Student: The target is a bacterial class II aldolase/adducin N-terminal domain-containing protein.

Target sequence: MAGTQKVGELRKKVALSCRMIGKLGVTRGAFGHVSARIPGTERILIKSKGPNEAALEFTREKDIITIDLTAKVLEAAKGLEAPQETAMHLAVYKARPEVMSVIHTHPDWVVVLTACEKPLLPIYAAYNPPSMRLLLEGIPLYPRSVTIINEELGEDFMRVMGRKKACLLRGHGMTTAGESVEDCTLISMNVFELARMNYLAYCVGDPRPVPAEDIEEYRRRWERRIRREGRGPGPAAEPADWRHYKKMLER

Starting minibinder sequence: SPEEQEAYEQLSIYVEAADRLGRPSLVDWAFVMAANFLWGASGDAERARRRAAELLERAKRDYERRKS

Computed backbone of the complex, before any changes:
């Protein structure tokens, strides 16, 4: 059936996202989870935890489980459970119906910067314009270092994250929300890169913002590109960066 | 503007959090975040910093009034 084939394809993308994130060191070991909303349903695919859980870079399709918005497990291989922070993913999905994927990870650079309360500064433009775009859209910091294990904490987290594409968590990690698995994965990679570069800059010296006009030129280029692609792109083509990360996994 | 209202709401969260947690540096984080966000909305970094500072001062006053 067409719906079953589409869910199978989505499950494959969730597993690929986990492997990309793990391979690139965005999170350590088995810490982190990727989820996706199954379109037209109230069901969520999410990376499980279990007794034989391996590092995220080794995630298989069978490690992805199906849950509902109450965290009830609907389909899972034997011994697999929803991760402890499922409530965080669900808080995003409940508050934001447009969100199709949520990713939570423990990137070391984010953990260190937020534990030291060092803000992210716009220290480059040409190096990686997509991460500057995200920064200038706003990246809030959830000020508590707690595991988001229930609805109350999820609502408190969402009060801070709001409508943003990314939110850091003090001494904990980051959570990103996207309109597809690909989009959310790329948001995560770009926030990771932004955090890495800020961390290194703080280590070297006194990071300073670049001139506004240097970033504005890239913003104008992004807006022109979006208008062209949004005017009626053909069948949805994979983003170039997503194709790059897929090739990375083949080596 | 809707961007300034959003920035004010975010600054208010951090002003409260900084007081309740005894961590005044959270206000510094919030100021930088608001300045970046308003810069992204307007394209004018200096104006954005001034507006973020004004909104932060308003958020502080409003928080103190709610506290008392």
């Amino acid at each position: 059936m067409a719906g079953t084939q589409k869910v199978g394809e989505l499950r494959k993308k969730v597993a690929l996202s986990c492997r990309m994130i793990g391979k690139l060191g965005v999170t350590r070991g088995a810490f982190g989870h990727v989820s996706a909303r199954i379109p037209g349903t109230e069901r969520i695919l999410i990376k499980s935890k279990g007794p034989n859980e391996a590092a995220l870079e080794f995630t298989r399709e069978k490690d992805i489980i199906t849950i509902d918005l109450t965290a009830k497990v609907l389909e899972a291989a034997k011994g697999l459970e929803a991760p402890q922070e499922t409530a965080m993913h669900l808080a995003v999905y409940k508050a934001r119906p447009e969100v199709m994927s949520v990713i939570h990870t423990h990137p070391d650079w984010v953990v260190v910067l937020t534990a030291c309360e060092k803000p992210l500064l716009p220290i480059y433009a040409a190096y990686n314009p997509p991460s500057m775009r995200l920064l200038l859209e706003g990246i809030p910091l959830y000020p508590r270092s707690v595991t988001i294990i229930n609805e109350e904490l999820g609502e408190d987290f969402m009060r801070v994250m709001g409508r943003k594409k990314a939110c850091l968590l003090r001494g904990h990690g980051m959570t990103t929300a996207g309109e597809s698995v690909e989009d959310c994965t790329l948001i995560s990679m770009n926030v990771f890169e932004l955090a890495r570069m800020n961390y290194l800059a703080y280590c070297v010296g006194d990071p300073r913002p670049v001139p506004a006009e240097d970033i504005e030129e890239y913003r104008r280029r992004w807006e022109r590109r979006i208008r062209r692609e949004g005017r009626g792109p053909g069948p949805a083509a994979e983003p170039a960066d997503w194709r790059h990360y897929k090739k990375m996994l083949e080596r | 503007s809707p961007e300034e209202q959003e920035a004010y709401e975010q600054l208010s969260i951090y002003v409260e959090a900084a007081d309740r947690l005894g961590r005044p540096s959270l206000v510094d984080w919030a100021f930088v975040m608001a300045a970046n966000f308003l810069w992204g909305a307007s394209g004018d970094a200096e104006r954005a910093r001034r507006r973020a500072a004004e909104l932060l001062e308003r958020a502080k006053r409003d928080y103190e009034r709610r506290k008392s």

Tutor: All structures and binding effects discussed here are computed predictions, not laboratory measurements.

Student: Is the binder edit Glu64Arg a gain-of-affinity substitution?

Tutor: No, predicted affinity is about the same. Position 64 lies in helix 3, where neither side chain keeps steady contact with the target, which may be why reversing the charge matters so little. The starting design remains the parent, the best so far and the basis for new edits.

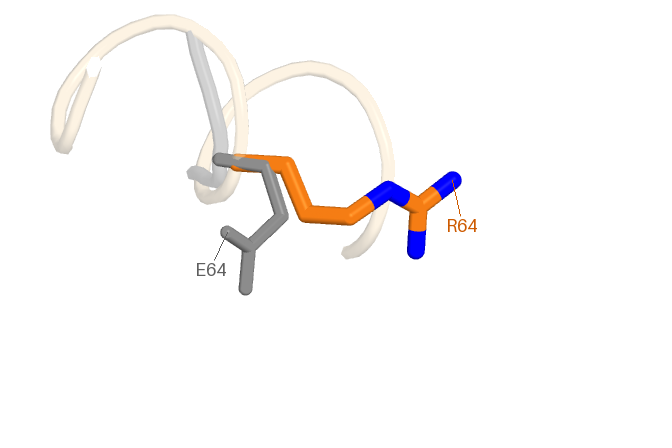
Glu64Arg, with the old side chain gray and the new one orange; target residues are blue in close-ups, but none is near enough to appear here. The close-ups each come from a single predicted structure, whose polar contacts are dashed; the text counts only contacts that most of the models share.

Student: Assuming the Met33Asp mutant were built, would it beat the parent at binding?

Tutor: Most likely yes, the predictions say, so it becomes the parent. In helix 2, methionine rests against the target's Ile139 and Pro140, whereas aspartate hydrogen-bonds to the Ile139 backbone. An available backbone NH plausibly suits an acceptor better than a greasy side chain. Binder Trp29 also gains contact with target Thr114.

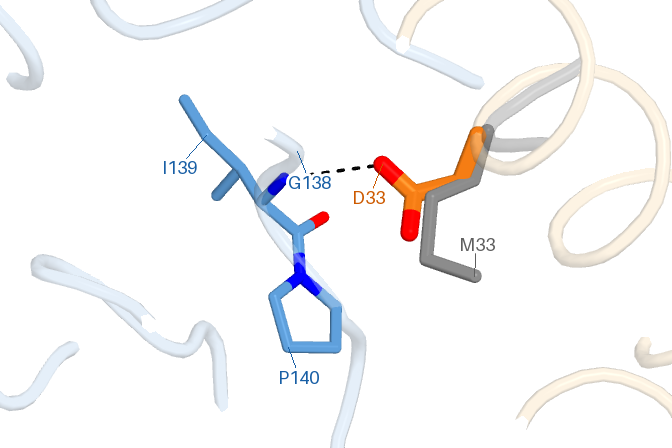
Met33Asp, with target residues Gly138, Ile139 and Pro140.

Student: How does binding shift, if at all, with Tyr14His plus Arg49Glu?

Tutor: Predicted binding shifts upward, and both edits are kept. In helix 1, histidine preserves tyrosine's hydrogen bond to the backbone of target Leu141, though not its packing against that residue. Position 49, in helix 3, has no lasting target contact before or after. The contacts don't clearly explain the gain, and neither edit can take the credit alone.

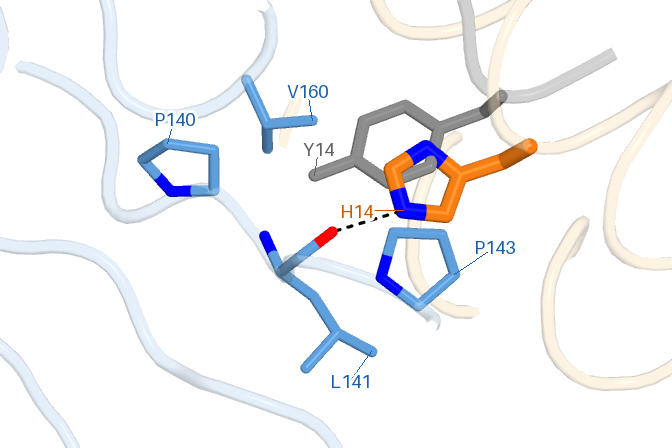
Tyr14His, with target residues Pro140, Leu141, Pro143 and Val160.

Student: Does Val32Asp with Gly43Tyr improve affinity?

Tutor: No, it greatly reduces predicted affinity. Binder Val32, in helix 2, nestles against target Pro119 and Leu121; aspartate loses Leu121 and puts a charge on a nonpolar patch, which is probably costly. In the binder's loop, Tyr43 leans on target Arg219 and hydrogen-bonds to Glu223, where glycine only grazes the surface. Either edit could be responsible.

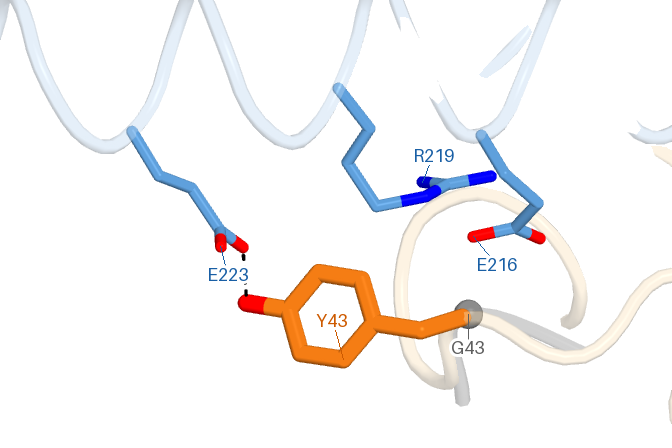
Gly43Tyr, with target residues Glu216, Arg219 and Glu223.

Student: Would a mutant carrying Gln10Phe and Trp29Ala outbind the parent?

Tutor: Probably not; it is predicted to fall far short. The mutant cannot be placed reliably on the target, so only the old contacts offer clues. Binder Gln10, in helix 1, hydrogen-bonds to the target backbone at Arg159 and Val160. Binder Trp29, in helix 2, spreads across target Thr114, Glu117, Lys118, Pro119, Leu141 and Leu168. Alanine could hardly fill that space, but losing the glutamine's bonds may matter too.

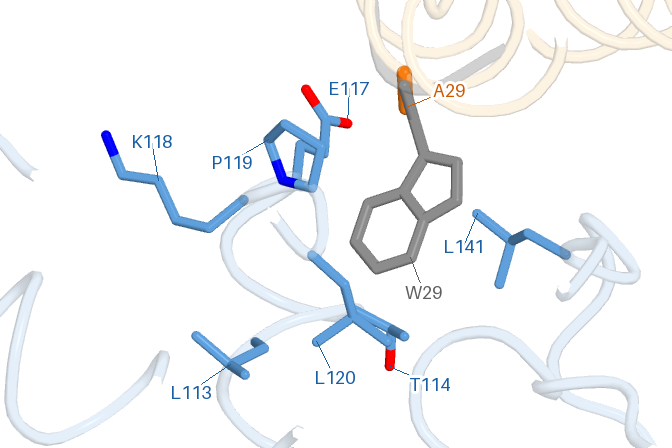
Trp29Ala, with target residues including Thr114, Glu117, Lys118, Pro119 and Leu141.

Student: Can you tell me how binding shifts with Arg23Asn?

Tutor: It shifts downward in the prediction. The binder's loop arginine lies against target Glu117 and forms a salt bridge with it, while the shorter, neutral asparagine offers only a hydrogen bond. The salt bridge and packing seem to outweigh any repulsion from the target's nearby Arg170.

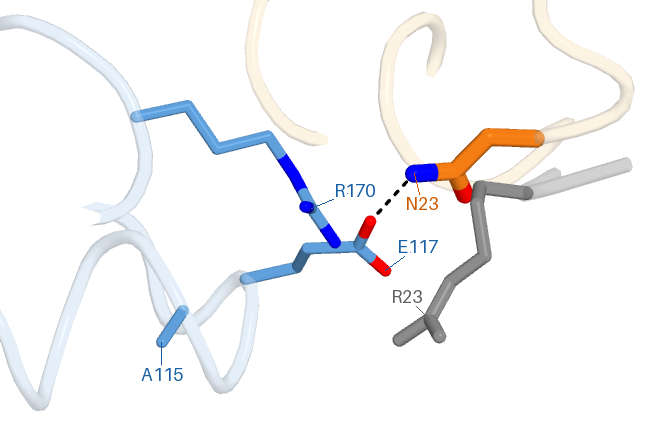
Arg23Asn, with target residues Ala115, Glu117 and Arg170.

Student: Is Val32Thr with Gly43Asn a gain-of-affinity pair?

Tutor: No, computed affinity drops. Threonine is shaped like valine but more polar, and it keeps target Pro119 while losing Leu121. Binder Asn43 touches target Glu216 and hydrogen-bonds to Arg219. Poorer nonpolar packing may be the cost, or the loop may need glycine's flexibility; this pair cannot separate the two.

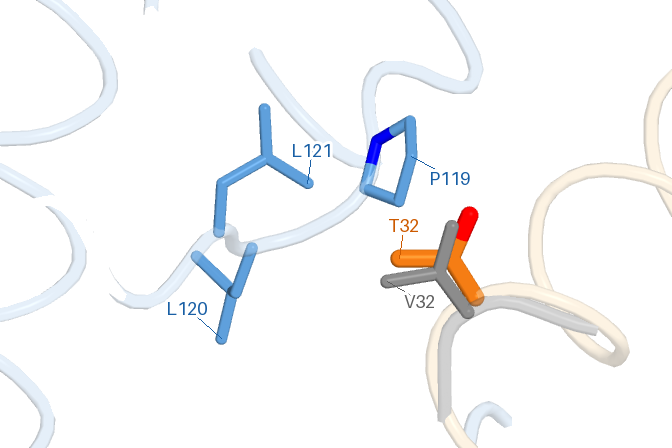
Val32Thr, with target residues Pro119, Leu120 and Leu121.

Student: If the Asn36Val mutant were made, would it beat the parent?

Tutor: Probably not; it is expected to bind less well. The parent's asparagine, in helix 2, only brushes the target, and valine settles against target Pro122 and Leu135. But contacts loosen elsewhere, including binder Phe37 with target Lys164 and binder Trp39 with target Leu136. A beta-branched side chain may sit awkwardly in this helix and disturb its neighbours.

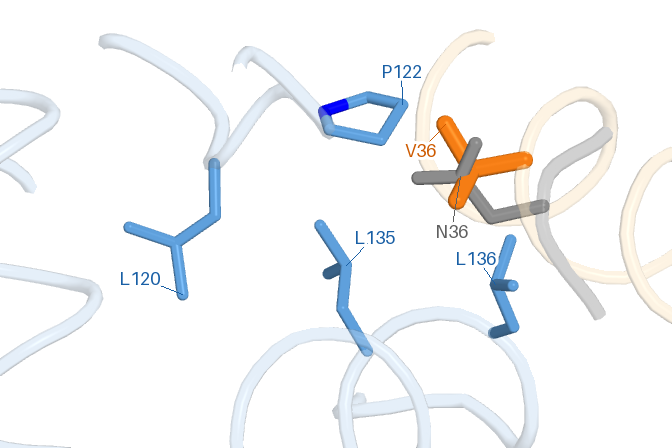
Asn36Val, with target residues Leu120, Pro122, Leu135 and Leu136.

Student: Which way, if either, does Phe37Asp move binding?

Tutor: Sharply downward, as modelled. The phenylalanine, in helix 2, lies against target Gly138 and Lys164. Aspartate still touches Gly138 and even forms a salt bridge with Lys164, but that apparently cannot replace a broad ring. Binder Trp39 also loses its hydrogen bond to target Glu216.

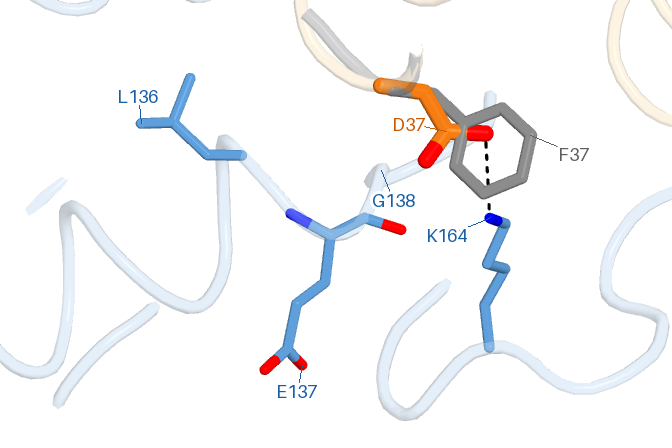
Phe37Asp, with target residues Leu136, Glu137, Gly138 and Lys164.

Student: Does Gly40Asp raise affinity?

Tutor: No, predicted affinity falls steeply. This helix 2 glycine hydrogen-bonds through its backbone to target Arg219. With aspartate, no trustworthy bound arrangement emerges, so the cause is uncertain. There may be too little room for a side chain, particularly an acidic one near target Glu137.

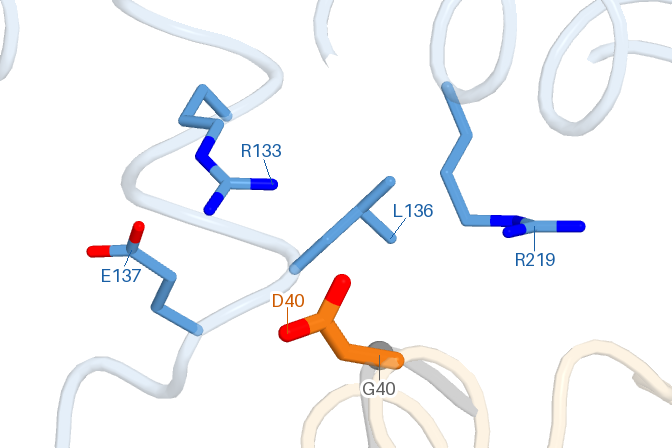
Gly40Asp, with target residues Arg133, Leu136, Glu137 and Arg219.

Student: Suppose Arg23Asn and Phe37Tyr were combined. Would that mutant beat the parent?

Tutor: Probably not; its predicted binding is weaker. Binder Asn23 again trades the salt bridge with target Glu117 for a hydrogen bond. Tyrosine keeps the ring's contacts with target Gly138 and Lys164 and adds Glu137. Since Arg23Asn also loses alone, tyrosine evidently fails to rescue it, but need not be harmful itself.

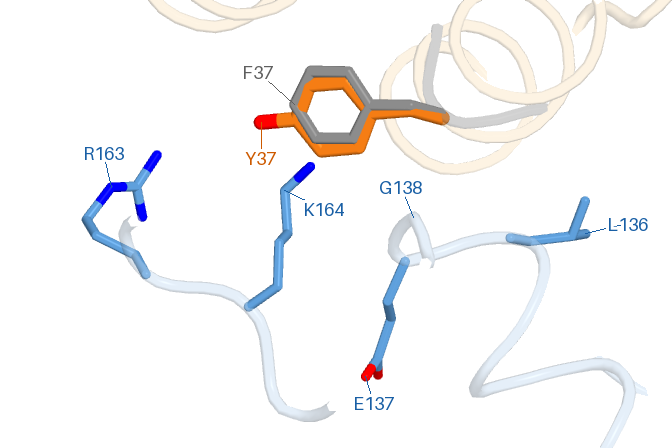
Phe37Tyr, with target residues including Glu137, Gly138 and Lys164.

Student: How does binding respond, if at all, to Asn36Trp?

Tutor: The prediction shows a large downward shift. Tryptophan reaches target Pro122 and Pro209, where asparagine makes little contact. Meanwhile, binder Trp39 loses its own hold on Pro122 and its hydrogen bond to target Glu216. The new ring seems to compete with Trp39, so, as with valine, local packing comes at a neighbour's expense.

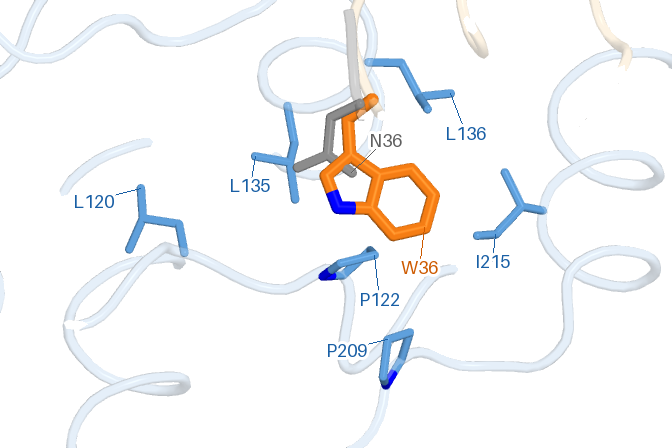
Asn36Trp, with target residues including Pro122, Leu135, Pro209 and Ile215.

Student: Is Asp33Leu a gain-of-affinity edit?

Tutor: No, modelled affinity is much lower. Leucine lies along target Gly138, Ile139 and Pro140, but its side chain cannot make aspartate's hydrogen bond to the Ile139 backbone. Covering a polar backbone group without giving it a partner probably costs more than the packing returns.

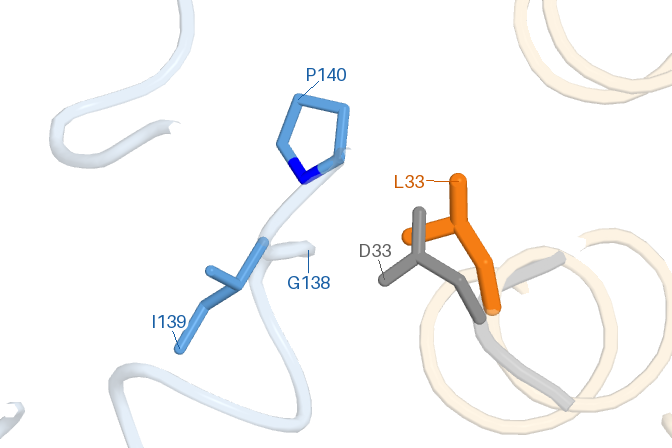
Asp33Leu, with target residues Gly138, Ile139 and Pro140.

Student: Assuming Leu21Phe and Gly43Tyr were built together, would they beat the parent?

Tutor: Probably not; the mutant is predicted to fall short. In helix 1, phenylalanine meets target Pro143 and Arg144, where leucine makes only glancing contact, and binder Tyr43 rests on target Arg219. However, binder Arg20 now sits near the like-charged target Arg144, and binder Trp39 loses its bond to target Glu216. Added bulk may unsettle the fit, though neither edit is isolated.

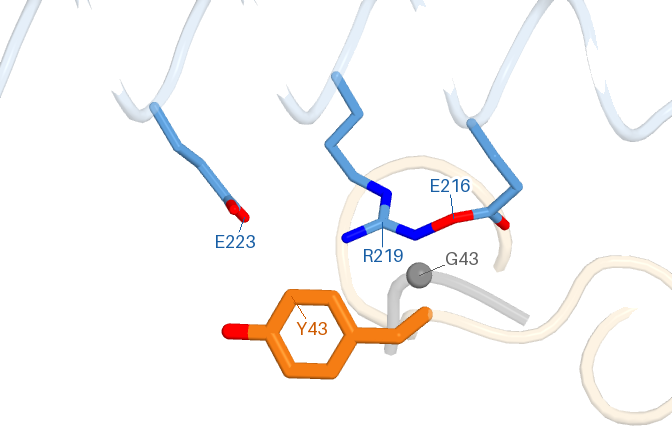
Gly43Tyr, with target residues Glu216, Arg219 and Glu223.

Student: Could you tell me whether binding shifts with Arg20Glu?

Tutor: It is predicted to shift upward, and this mutant becomes the parent. Neither side chain at this helix 1 position holds a steady target contact, so direct contacts don't explain it. One possibility is a better longer-range charge match with target Arg144. Elsewhere, binder Asp33 gains packing against target Ile139, and binder Asn36 against target Leu135.

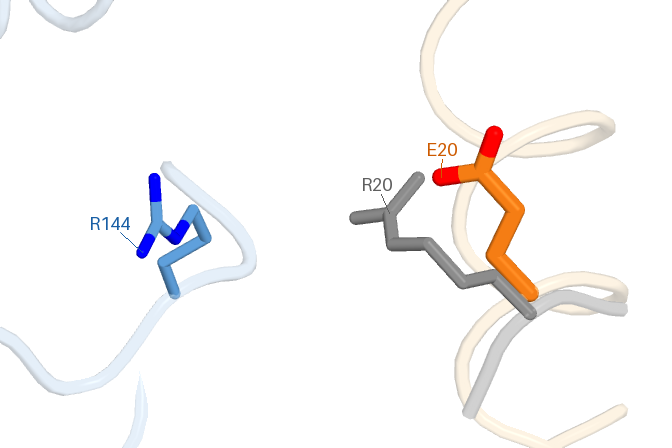
Arg20Glu, with target residue Arg144.

Student: Does Asp33Met increase affinity?

Tutor: No, it cuts predicted affinity severely. Restoring methionine brings back contact with target Pro140 but removes the hydrogen bond to the Ile139 backbone. Binder Phe37 also slips off target Lys164. Together with the leucine result, this suggests that position 33 needs a hydrogen-bond acceptor more than nonpolar surface.

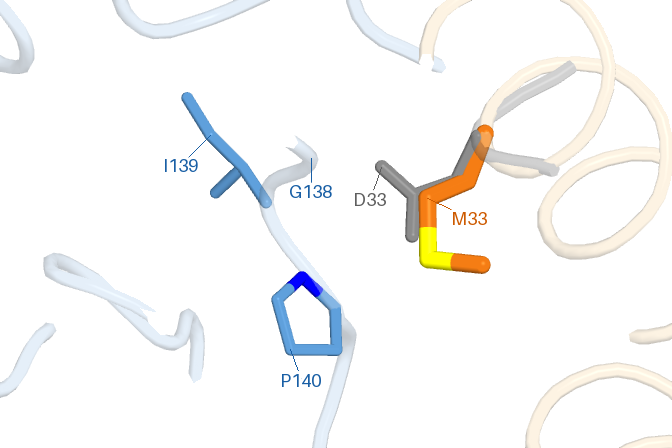
Asp33Met, with target residues Gly138, Ile139 and Pro140.

Student: Would a mutant with His14Val and Val32Tyr bind better than the parent?

Tutor: Probably not; it is expected to fall short. Valine at 14 gives up histidine's hydrogen bond to the backbone of target Leu141 and finds no steady replacement. Tyrosine at 32 reaches target Pro119 and Leu121, while this parent's valine touches only Pro119. The lost bond may outweigh that packing, or the ring may be too bulky.

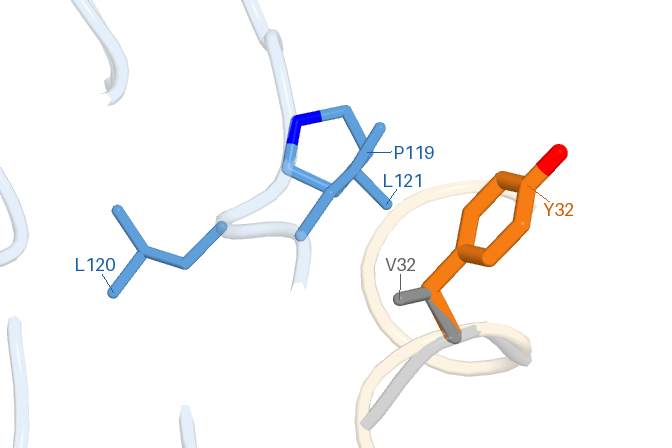
Val32Tyr, with target residues Pro119, Leu120 and Leu121.

Student: Which design comes out best overall?

Tutor: The one carrying Tyr14His, Arg20Glu, Met33Asp and Arg49Glu. It is predicted to bind far better than the start, with a confidently modelled interface.

Final sequence: SPEEQEAYEQLSIHVEAADELGRPSLVDWAFVDAANFLWGASGDAERAERRAAELLERAKRDYERRKS

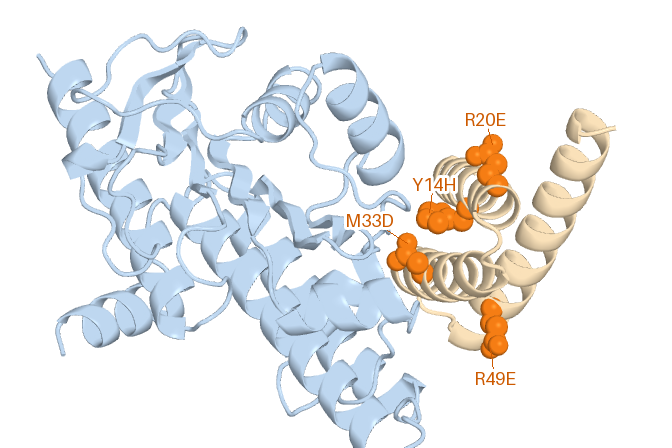
The final complex, with the target pale blue, the binder pale orange and the side chains that differ from the start as orange spheres.

Student: What does this target want from a binder?

Tutor: The predictions favor aromatic packing from helix 2 combined with hydrogen bonds to the target's backbone. The clearest preference is aspartate at binder position 33, bonding to target Ile139. Binder Gln10 and His14 similarly engage the backbone of target Val160 and Leu141. Among the binder's rings, Trp29 covers the target patch around Pro119 and Leu141, Phe37 meets target Gly138 and Lys164, and Trp39, never edited, lies against target Pro122, Leu136, Ala212 and Ile215.

They also favor arginine at binder position 23, paired with target Glu117, glutamate at 20, a modest asparagine at 36 and glycine at 40. Valine at 32 and glycine at 43 look worth keeping, though that evidence comes only from paired edits. The changes to avoid, by these predictions, are nonpolar side chains at 33, valine or tryptophan at 36, aspartate at 37 or 40, and new contacts that displace those already in place.